A designed minibinder on a DUF5615 domain: changes at the interface, one variant at a time

The target is a DUF5615 domain-containing protein from the bacterium Candidatus Moduliflexus flocculans; DUF marks a domain family catalogued without an assigned function. The binder is a minibinder of 66 residues. The structures and the verdicts below are all computed by a model, not measured at the bench, so whether any of these designs binds is unknown.

Target sequence: MNILADECVYQLSVNLLRRWGYSITTAQEVGLAGCPNGEVLRYAQQNQSVFLTQDKDFTDIRIYHPSNYYGIVVLKITLSNQEDVHHVLRECLQTLPIEQLHGTLVIIDRKKYRVIGLLEDSE
Starting binder sequence: MRKARVGLYFVLMTDKEYDDFMAFHRREAGGRPPNAVSNKEGWKIFLKFLKENGHDFSELEYLANQ

Predicted complex (target, then binder):
Amino acid sequence: MNILADECVYQLSVNLLRRWGYSITTAQEVGLAGCPNGEVLRYAQQNQSVFLTQDKDFTDIRIYHPSNYYGIVVLKITLSNQEDVHHVLRECLQTLPIEQLHGTLVIIDRKKYRVIGLLEDSE
Amino acid sequence: MRKARVGLYFVLMTDKEYDDFMAFHRREAGGRPPNAVSNKEGWKIFLKFLKENGHDFSELEYLANQ
């Protein structure tokens, strides 16, 4: 299972994920630099990949319905908190194999991660 | 991890957090279970629970106001 990192994701985050053993590709590496956010997310969907971003717009589940994607991971990361956020990110991925992120929104900050998905019996 | 119902969604929680949230929800909703409150009310209760426990996911506040 591959992770597709949005253009704005810190290179340090990409490097750490690779060091931890995850398959990760960047928007730049697949020729999508400068593309609208929706195009990069669509590419992740087409390639059955987890979408990794720092853009809080992707937490709007009215626009980006988690059930349509293979996982949306939003990092609430800054230069000052990145060590803490990377620790929480590692903890999240060690607890939840990335294949289990299908249909979920994951929000990661310096203290905790939250996993949100649609209830199947809700209509 | 356990799935806690919040409106039309689930949120994953540890066993301890789940128990704490369910007790909080019962108090806030006058005994009504999570499936007996609206999506808006469910998110309002959950976000209040997070705030009182020192966690803030303000990017989801729109769900309590829709």

The site on the target centres on a strand that includes Y113, R114, V115, I116, G117 and L118, and runs on to L119. Around it lie a greasy group (I61, L96, I107) and a basic group (K76, K111, K112, R114). The binder's second strand lies along the target strand, with backbone hydrogen bonds from L8 to L119, F10 to G117 and L12 to V115. Its helices and the loop before the third helix cover the rest: W43 rests on I116, E17 forms a salt bridge with R114, E59 forms one with K76, F57 touches I107 and R114, and Y62 hydrogen-bonds to the backbone of T59 and I61. This design is the first template.

The first variant joins L8Q, just before the binder's second strand, to L12I, within it. It ranks worse, and the template stays. Both positions keep their backbone hydrogen bonds to the target, and I12 still touches V115, but the contact L12 made with L96 is gone. That lost greasy contact may contribute, though the pair cannot be separated.

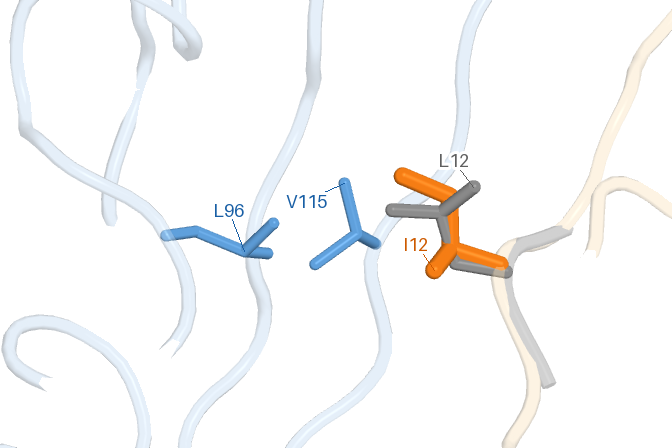
Close-up of L12I, with the old side chain gray, the new one orange and the target's L96 and V115 blue. Throughout, dashed lines are the polar contacts of just the one model drawn; the text follows the consensus of the predictions, so the two can differ.

V11Q changes the residue between F10 and L12 on the same strand. The predicted effect is strongly negative, and V11 is kept. Valine sits only lightly against the target's R114, V115 and I116, yet with glutamine the model no longer places the residue reliably. Glutamine is both longer and more polar than valine, and this variant alone cannot say which difference matters.

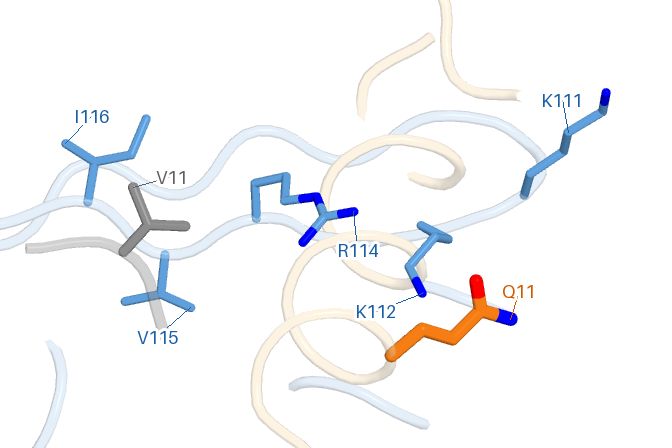
Close-up of V11Q, laid onto the earlier design's pose, with the target's K111, K112, R114, V115 and I116.

V11L tests the same position with a side chain that is longer but still greasy. It too ranks far worse, and the template is unchanged. Again the model gives no dependable placement for the new residue. Since glutamine and leucine differ in polarity but are both longer than valine, limited room is a reasonable inference.

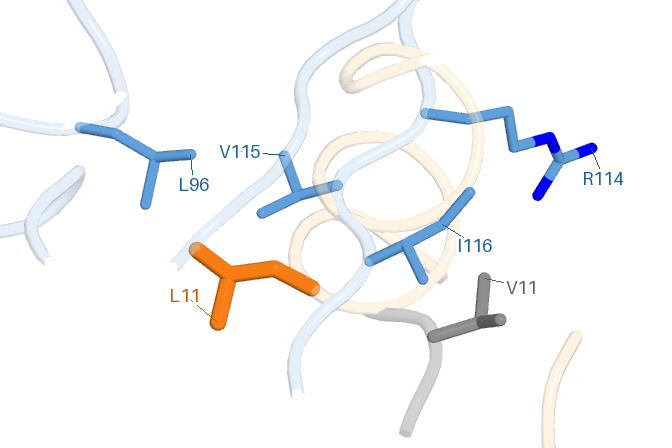
Close-up of V11L, laid onto the earlier design's pose, with the target's L96, R114, V115 and I116.

L50I sits on the binder's second helix, where leucine lies at the fringe of the target's R114. The replacement is expected to reduce affinity, and L50 stays. Isoleucine has no steady contact with the target. Elsewhere W43 loses I116, H55 loses K112 and F57 loses I107, while D56 gains a salt bridge with K112 and the backbone of L12 a hydrogen bond to R114. The lost greasy contacts probably outweigh the polar gains.

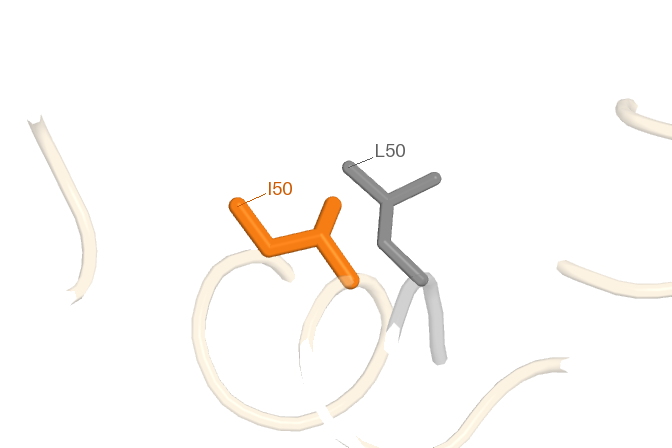
Close-up of L50I, with the old binder laid onto the new pose and no target residue near enough to be drawn.

E17D shortens an acid on the first helix. The result is a predicted loss, so E17 remains. Glutamate pairs with the target's R114, whereas aspartate pairs with K112 instead. The charge is unchanged and the side chain is shorter, which may explain the switch of partner; why the switch should cost anything is not clear from the contacts.

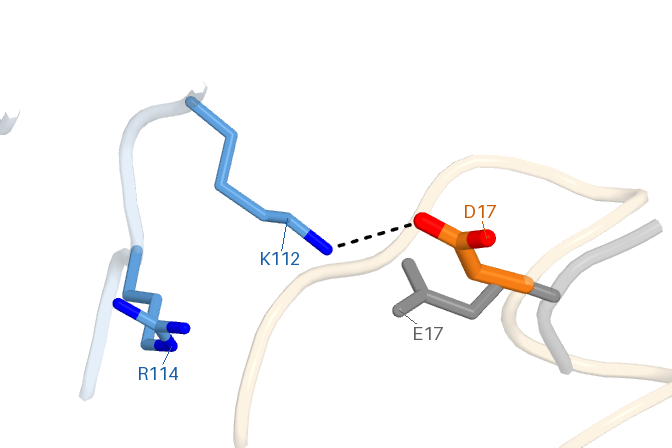
Close-up of E17D, with the target's K112 and R114.

E17K/E59Q alters acids on the first and third helices together. It ranks far worse, and neither replacement is kept. In the template, E17 pairs with R114, while E59 pairs with K76 and also touches T59 and I107. Neither new residue is placed reliably. A plausible reason is charge: lysine would face a basic patch, and glutamine cannot form a salt bridge with K76. The two effects remain tangled.

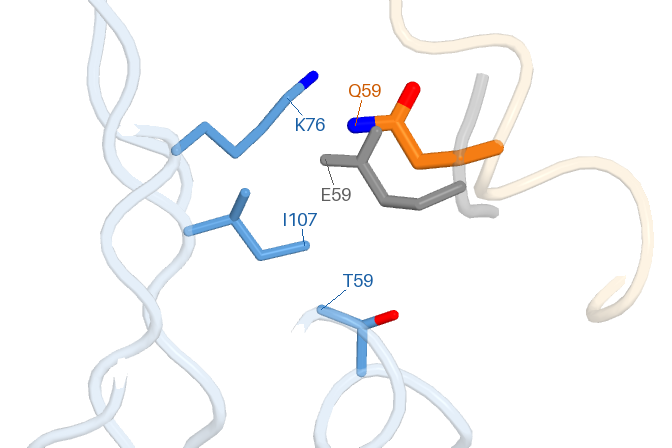
Close-up of E59Q, with the target's T59, K76 and I107.

R2K/L63E pairs a change on the first strand with one on the third helix. The variant ranks worse, and the template holds. Position 2 has no steady target contact with either residue. At position 63, glutamate still touches I61, as leucine did, and neighbouring Y62 gains contact with T59 and I61. A charged group is a poorer partner for greasy I61 than leucine is, which may account for the loss.

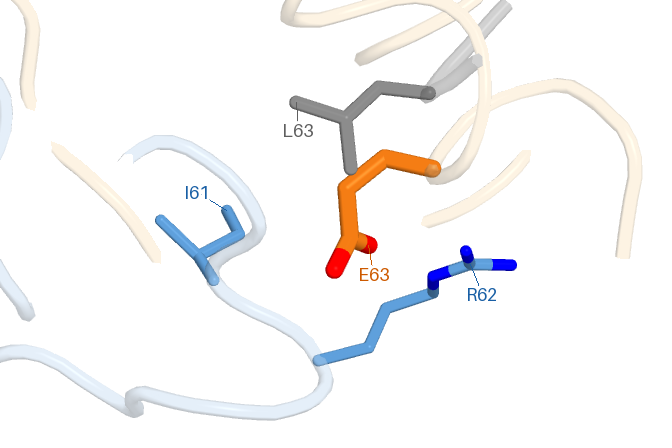
Close-up of L63E, with the target's I61 and R62.

E59G removes the side chain at position 59 altogether. Affinity is expected to fall, and E59 is retained. The salt bridge with K76 disappears, along with the contacts to T59 and I107. In partial exchange, the backbone of G59 hydrogen-bonds to T59, and S58 hydrogen-bonds to K76. These new bonds evidently do not make up for the missing acid in the model's ranking.

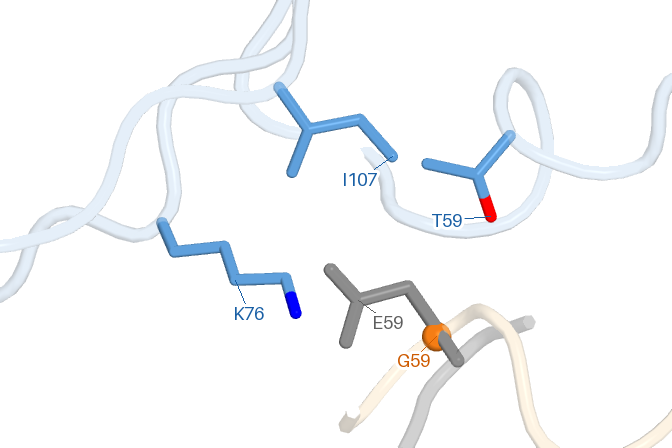
Close-up of E59G, with the target's T59, K76 and I107.

F10I replaces an aromatic residue in the middle of the binder's second strand. The predicted loss is large, and F10 stays. Isoleucine keeps the backbone hydrogen bonds with G117 and still touches L118 and L119, but its side chain no longer covers G117, and Y9 loses G117 as well. Isoleucine has no flat ring to lay over a glycine, a likely part of the cost.

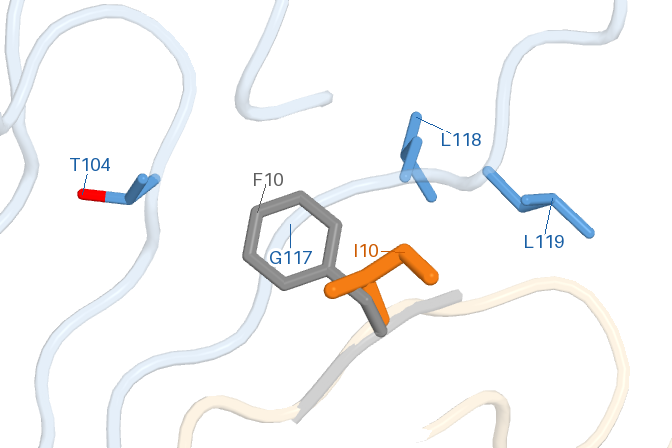
Close-up of F10I, with the target's T104, G117, L118 and L119.

F46Y/H55Y changes the second helix and the loop after it. It ranks better and becomes the new template. Y46 comes only to the edge of R114, where F46 had no steady contact. Y55 touches K111 as well as K112, the only one H55 reached. D56 gains a salt bridge with K76, though it also nears the like-charged D109. In return, E17 loses its salt bridge with R114, and F57 loses I107 and R114. Tyrosine's larger ring may suit the lysines' long side chains, but the gain belongs to the pair.

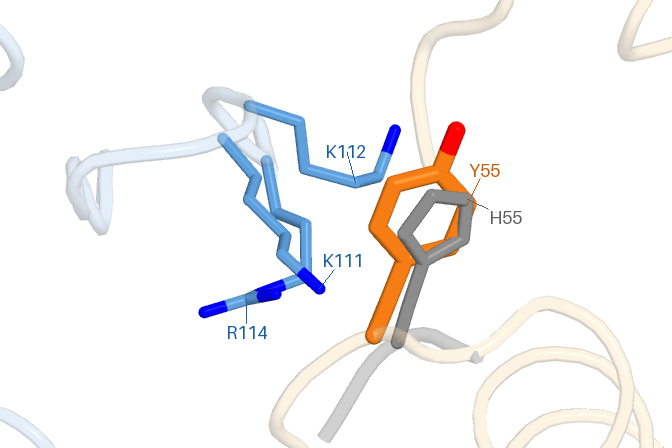
Close-up of H55Y, with the target's K111, K112 and R114.

Y9W/E17S is built on that template, in which E17 pairs with K112. The predicted effect is close to nil, and the variant is not carried forward. W9 keeps Y9's contacts with I61, I116, G117 and L118 and adds the target's H65 and P66, as a bigger ring might. S17 has no charge and no steady contact. A gain at one position may be cancelling a loss at the other, but the pair cannot show it.

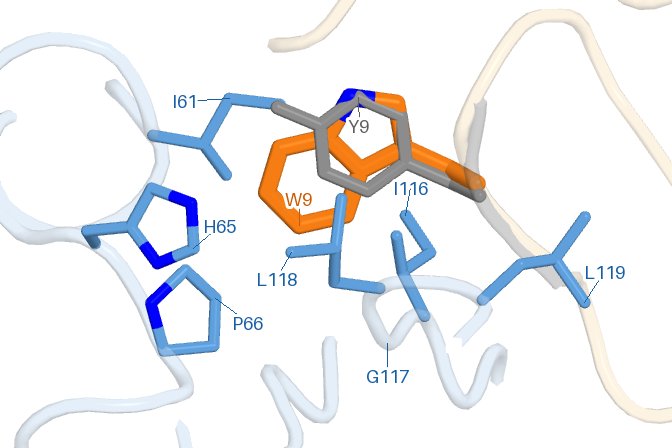
Close-up of Y9W, with the target's I61, H65, P66, I116, G117, L118 and L119.

L50D returns to the second helix, where leucine lies loosely near K112 and R114. This single replacement brings a predicted gain and joins the template. D50 forms a salt bridge with R114; E17 pairs with R114 too, and Y46 hydrogen-bonds to it. D56 exchanges its salt bridge with K76 for a backbone hydrogen bond and moves away from D109, while G54 loses a backbone hydrogen bond to K111. An acid beside an arginine is a natural charge match, and that is the likeliest reason.

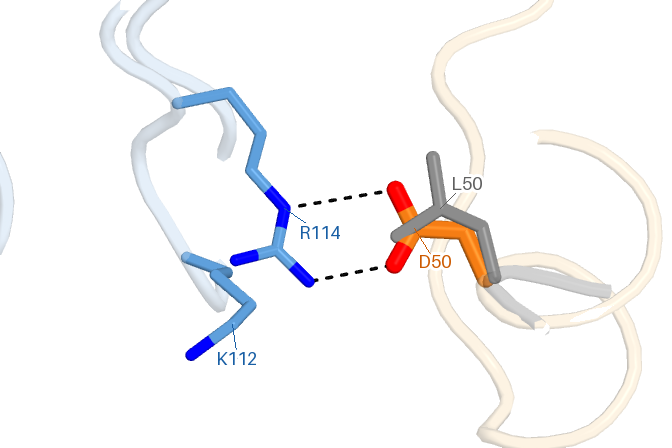
Close-up of L50D, with the target's K112 and R114.

Y62H swaps one polar aromatic residue for another on the third helix. The model sees no real difference, so Y62 stays. Like tyrosine, histidine hydrogen-bonds to the backbone of the target's T59 and I61 and rests on D60 and R62. With the contacts preserved, an even result is unsurprising.

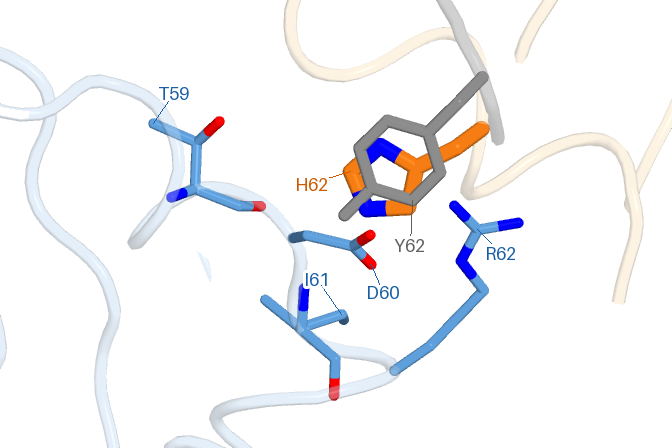
Close-up of Y62H, with the target's T59, D60, I61 and R62.

F10Y/Y46L combines a change on the second strand with one on the second helix. The variant ranks better and is adopted as the template. Y10 keeps every contact of F10: the backbone hydrogen bonds with G117 and the packing on G117, L118 and L119. L46 gives up the hydrogen bond to R114 and only skirts it. V11 now rests on R114 and D56 regains its salt bridge with K76, while F57 loses D109. The contacts do not show which replacement helps.

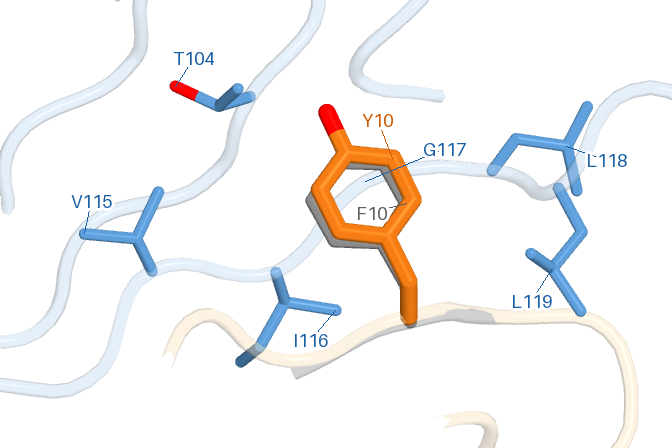
Close-up of F10Y, with the target's T104, V115, I116, G117, L118 and L119.

D50W puts a large aromatic where the template has an acid. It ranks far worse, and D50 is kept. Tryptophan lies against R114 but cannot form the salt bridge. F57 gains D109 and E59 gains I107, yet M1 loses T95, V11 loses R114 and D56 loses its salt bridge with K76. The missing charge, the added bulk or both could be responsible.

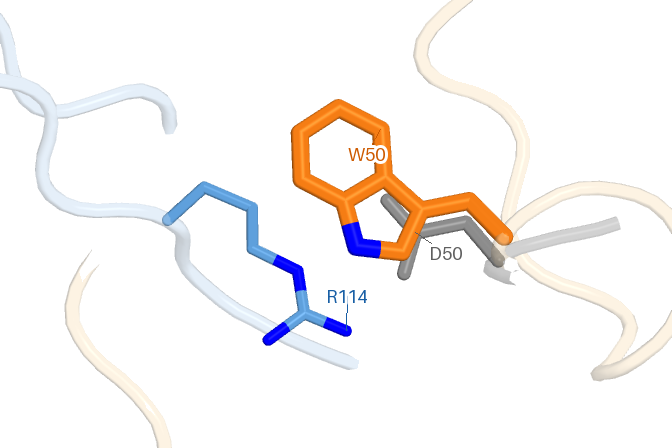
Close-up of D50W, with the target's R114.

F57W/Y62H alters the loop before the third helix and the helix itself. Affinity is expected to drop, and the template stands. W57 keeps F57's contacts with I107, K112, Y113 and R114 and adds D109. H62 this time loses the hydrogen bonds to the backbone of T59 and I61. Elsewhere, M1 loses T95 and D56 its salt bridge with K76, while the backbone of L12 gains a hydrogen bond to R114. Y62H alone was neutral in an earlier template, so the larger ring at 57 is a suspect, but not a proven one.

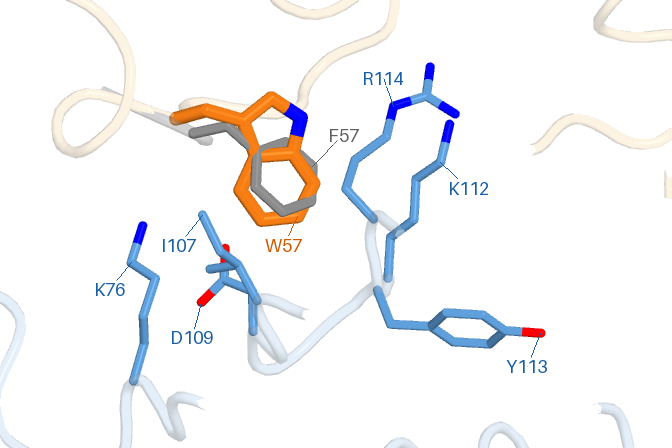
Close-up of F57W, with the target's K76, I107, D109, K112, Y113 and R114.

Y10F/D50A restores phenylalanine on the strand and trims the acid on the second helix. The predicted effect is strongly negative, and both template residues remain. F10 makes the same contacts as Y10, whereas A50 has none and the salt bridge with R114 is gone. M1, V11 and Y55 also lose contacts, with T95, R114 and K111 respectively. The lost charge at 50 is the more visible change, though the pair leaves some doubt.

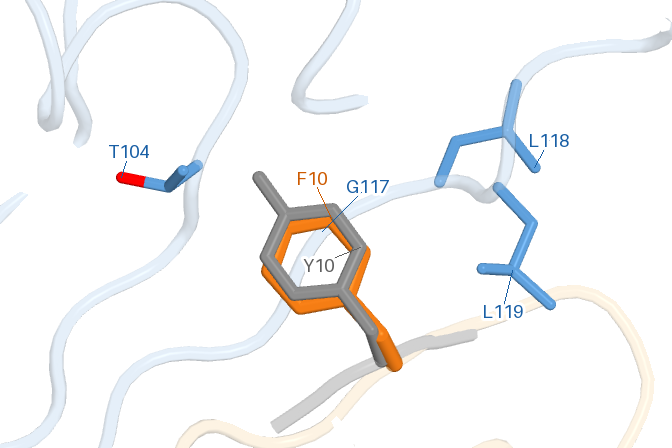
Close-up of Y10F, with the target's T104, G117, L118 and L119.

R5Q/D56R changes the first strand and the loop before the third helix. The variant ranks level with the template and is not adopted. Q5 still touches L119, as R5 does. R56 gives up both the salt bridge and the backbone hydrogen bond with K76, lying only near K76 and D109, and Y62 loses T59. Arginine cannot pair with a lysine, so some cost would be expected; the contacts do not explain why none appears.

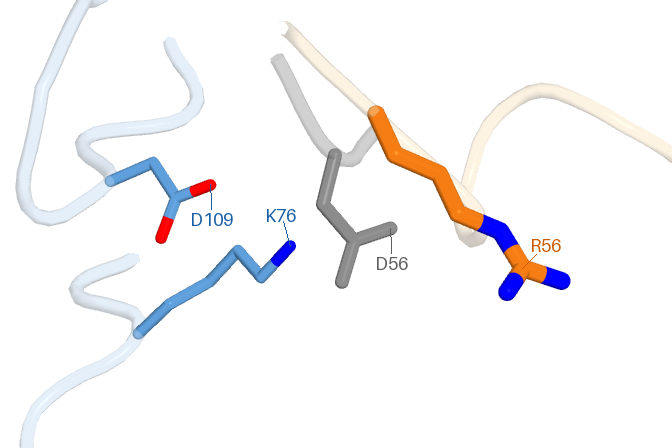
Close-up of D56R, with the target's K76 and D109.

The best design is therefore the template formed by F10Y/Y46L. Relative to the starting binder it carries F10Y, F46L, L50D and H55Y, and it is predicted to rank far better.

Final binder sequence: MRKARVGLYYVLMTDKEYDDFMAFHRREAGGRPPNAVSNKEGWKILLKFDKENGYDFSELEYLANQ

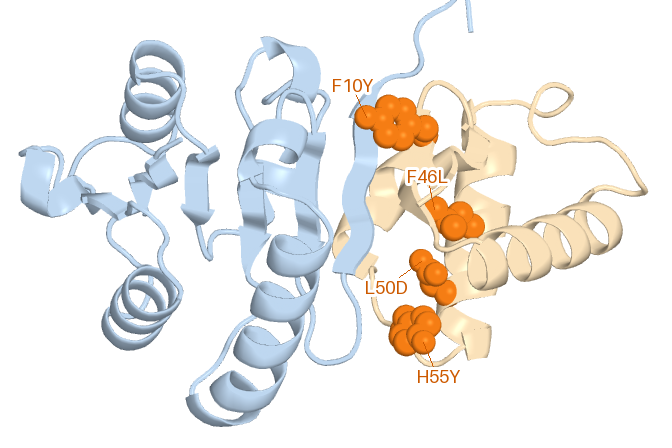
The whole final complex, with the target pale blue, the binder pale orange and the side chains that differ from the start shown as orange spheres.

What the predictions favor on this target is a strand laid along its V115 to L119 stretch, flanked by acids that meet its basic residues. On that strand, position 10 wants a flat aromatic ring over G117; isoleucine fares far worse, and the choice between tyrosine and phenylalanine is unsettled because each swap came with another. Position 11 wants compact valine, not the longer leucine or glutamine. Leucine at 12 reaches both L96 and V115, though the evidence for it comes from a joint change.

The acids need the right places. Aspartate at 50, facing R114, has the clearest support: it gains as a single replacement, and tryptophan there ranks far worse. Glutamate at 59 answers K76, and losing its side chain costs affinity in the model. At 17, glutamate beats aspartate in the one direct comparison, but serine came through without net loss alongside Y9W, so its value is less certain. An acid at 56 can pair with K76 but looks dispensable.

Around these, tyrosine at 55 can lie against K111 and K112, phenylalanine at 57 covers I107 and R114, and leucine at 63 suits I61, all with the doubt that paired changes leave. Position 62 accepts tyrosine or, in one template, histidine. The things to avoid are longer side chains at 11, loss of the aromatic ring at 10, and loss of the acids at 50 and 59.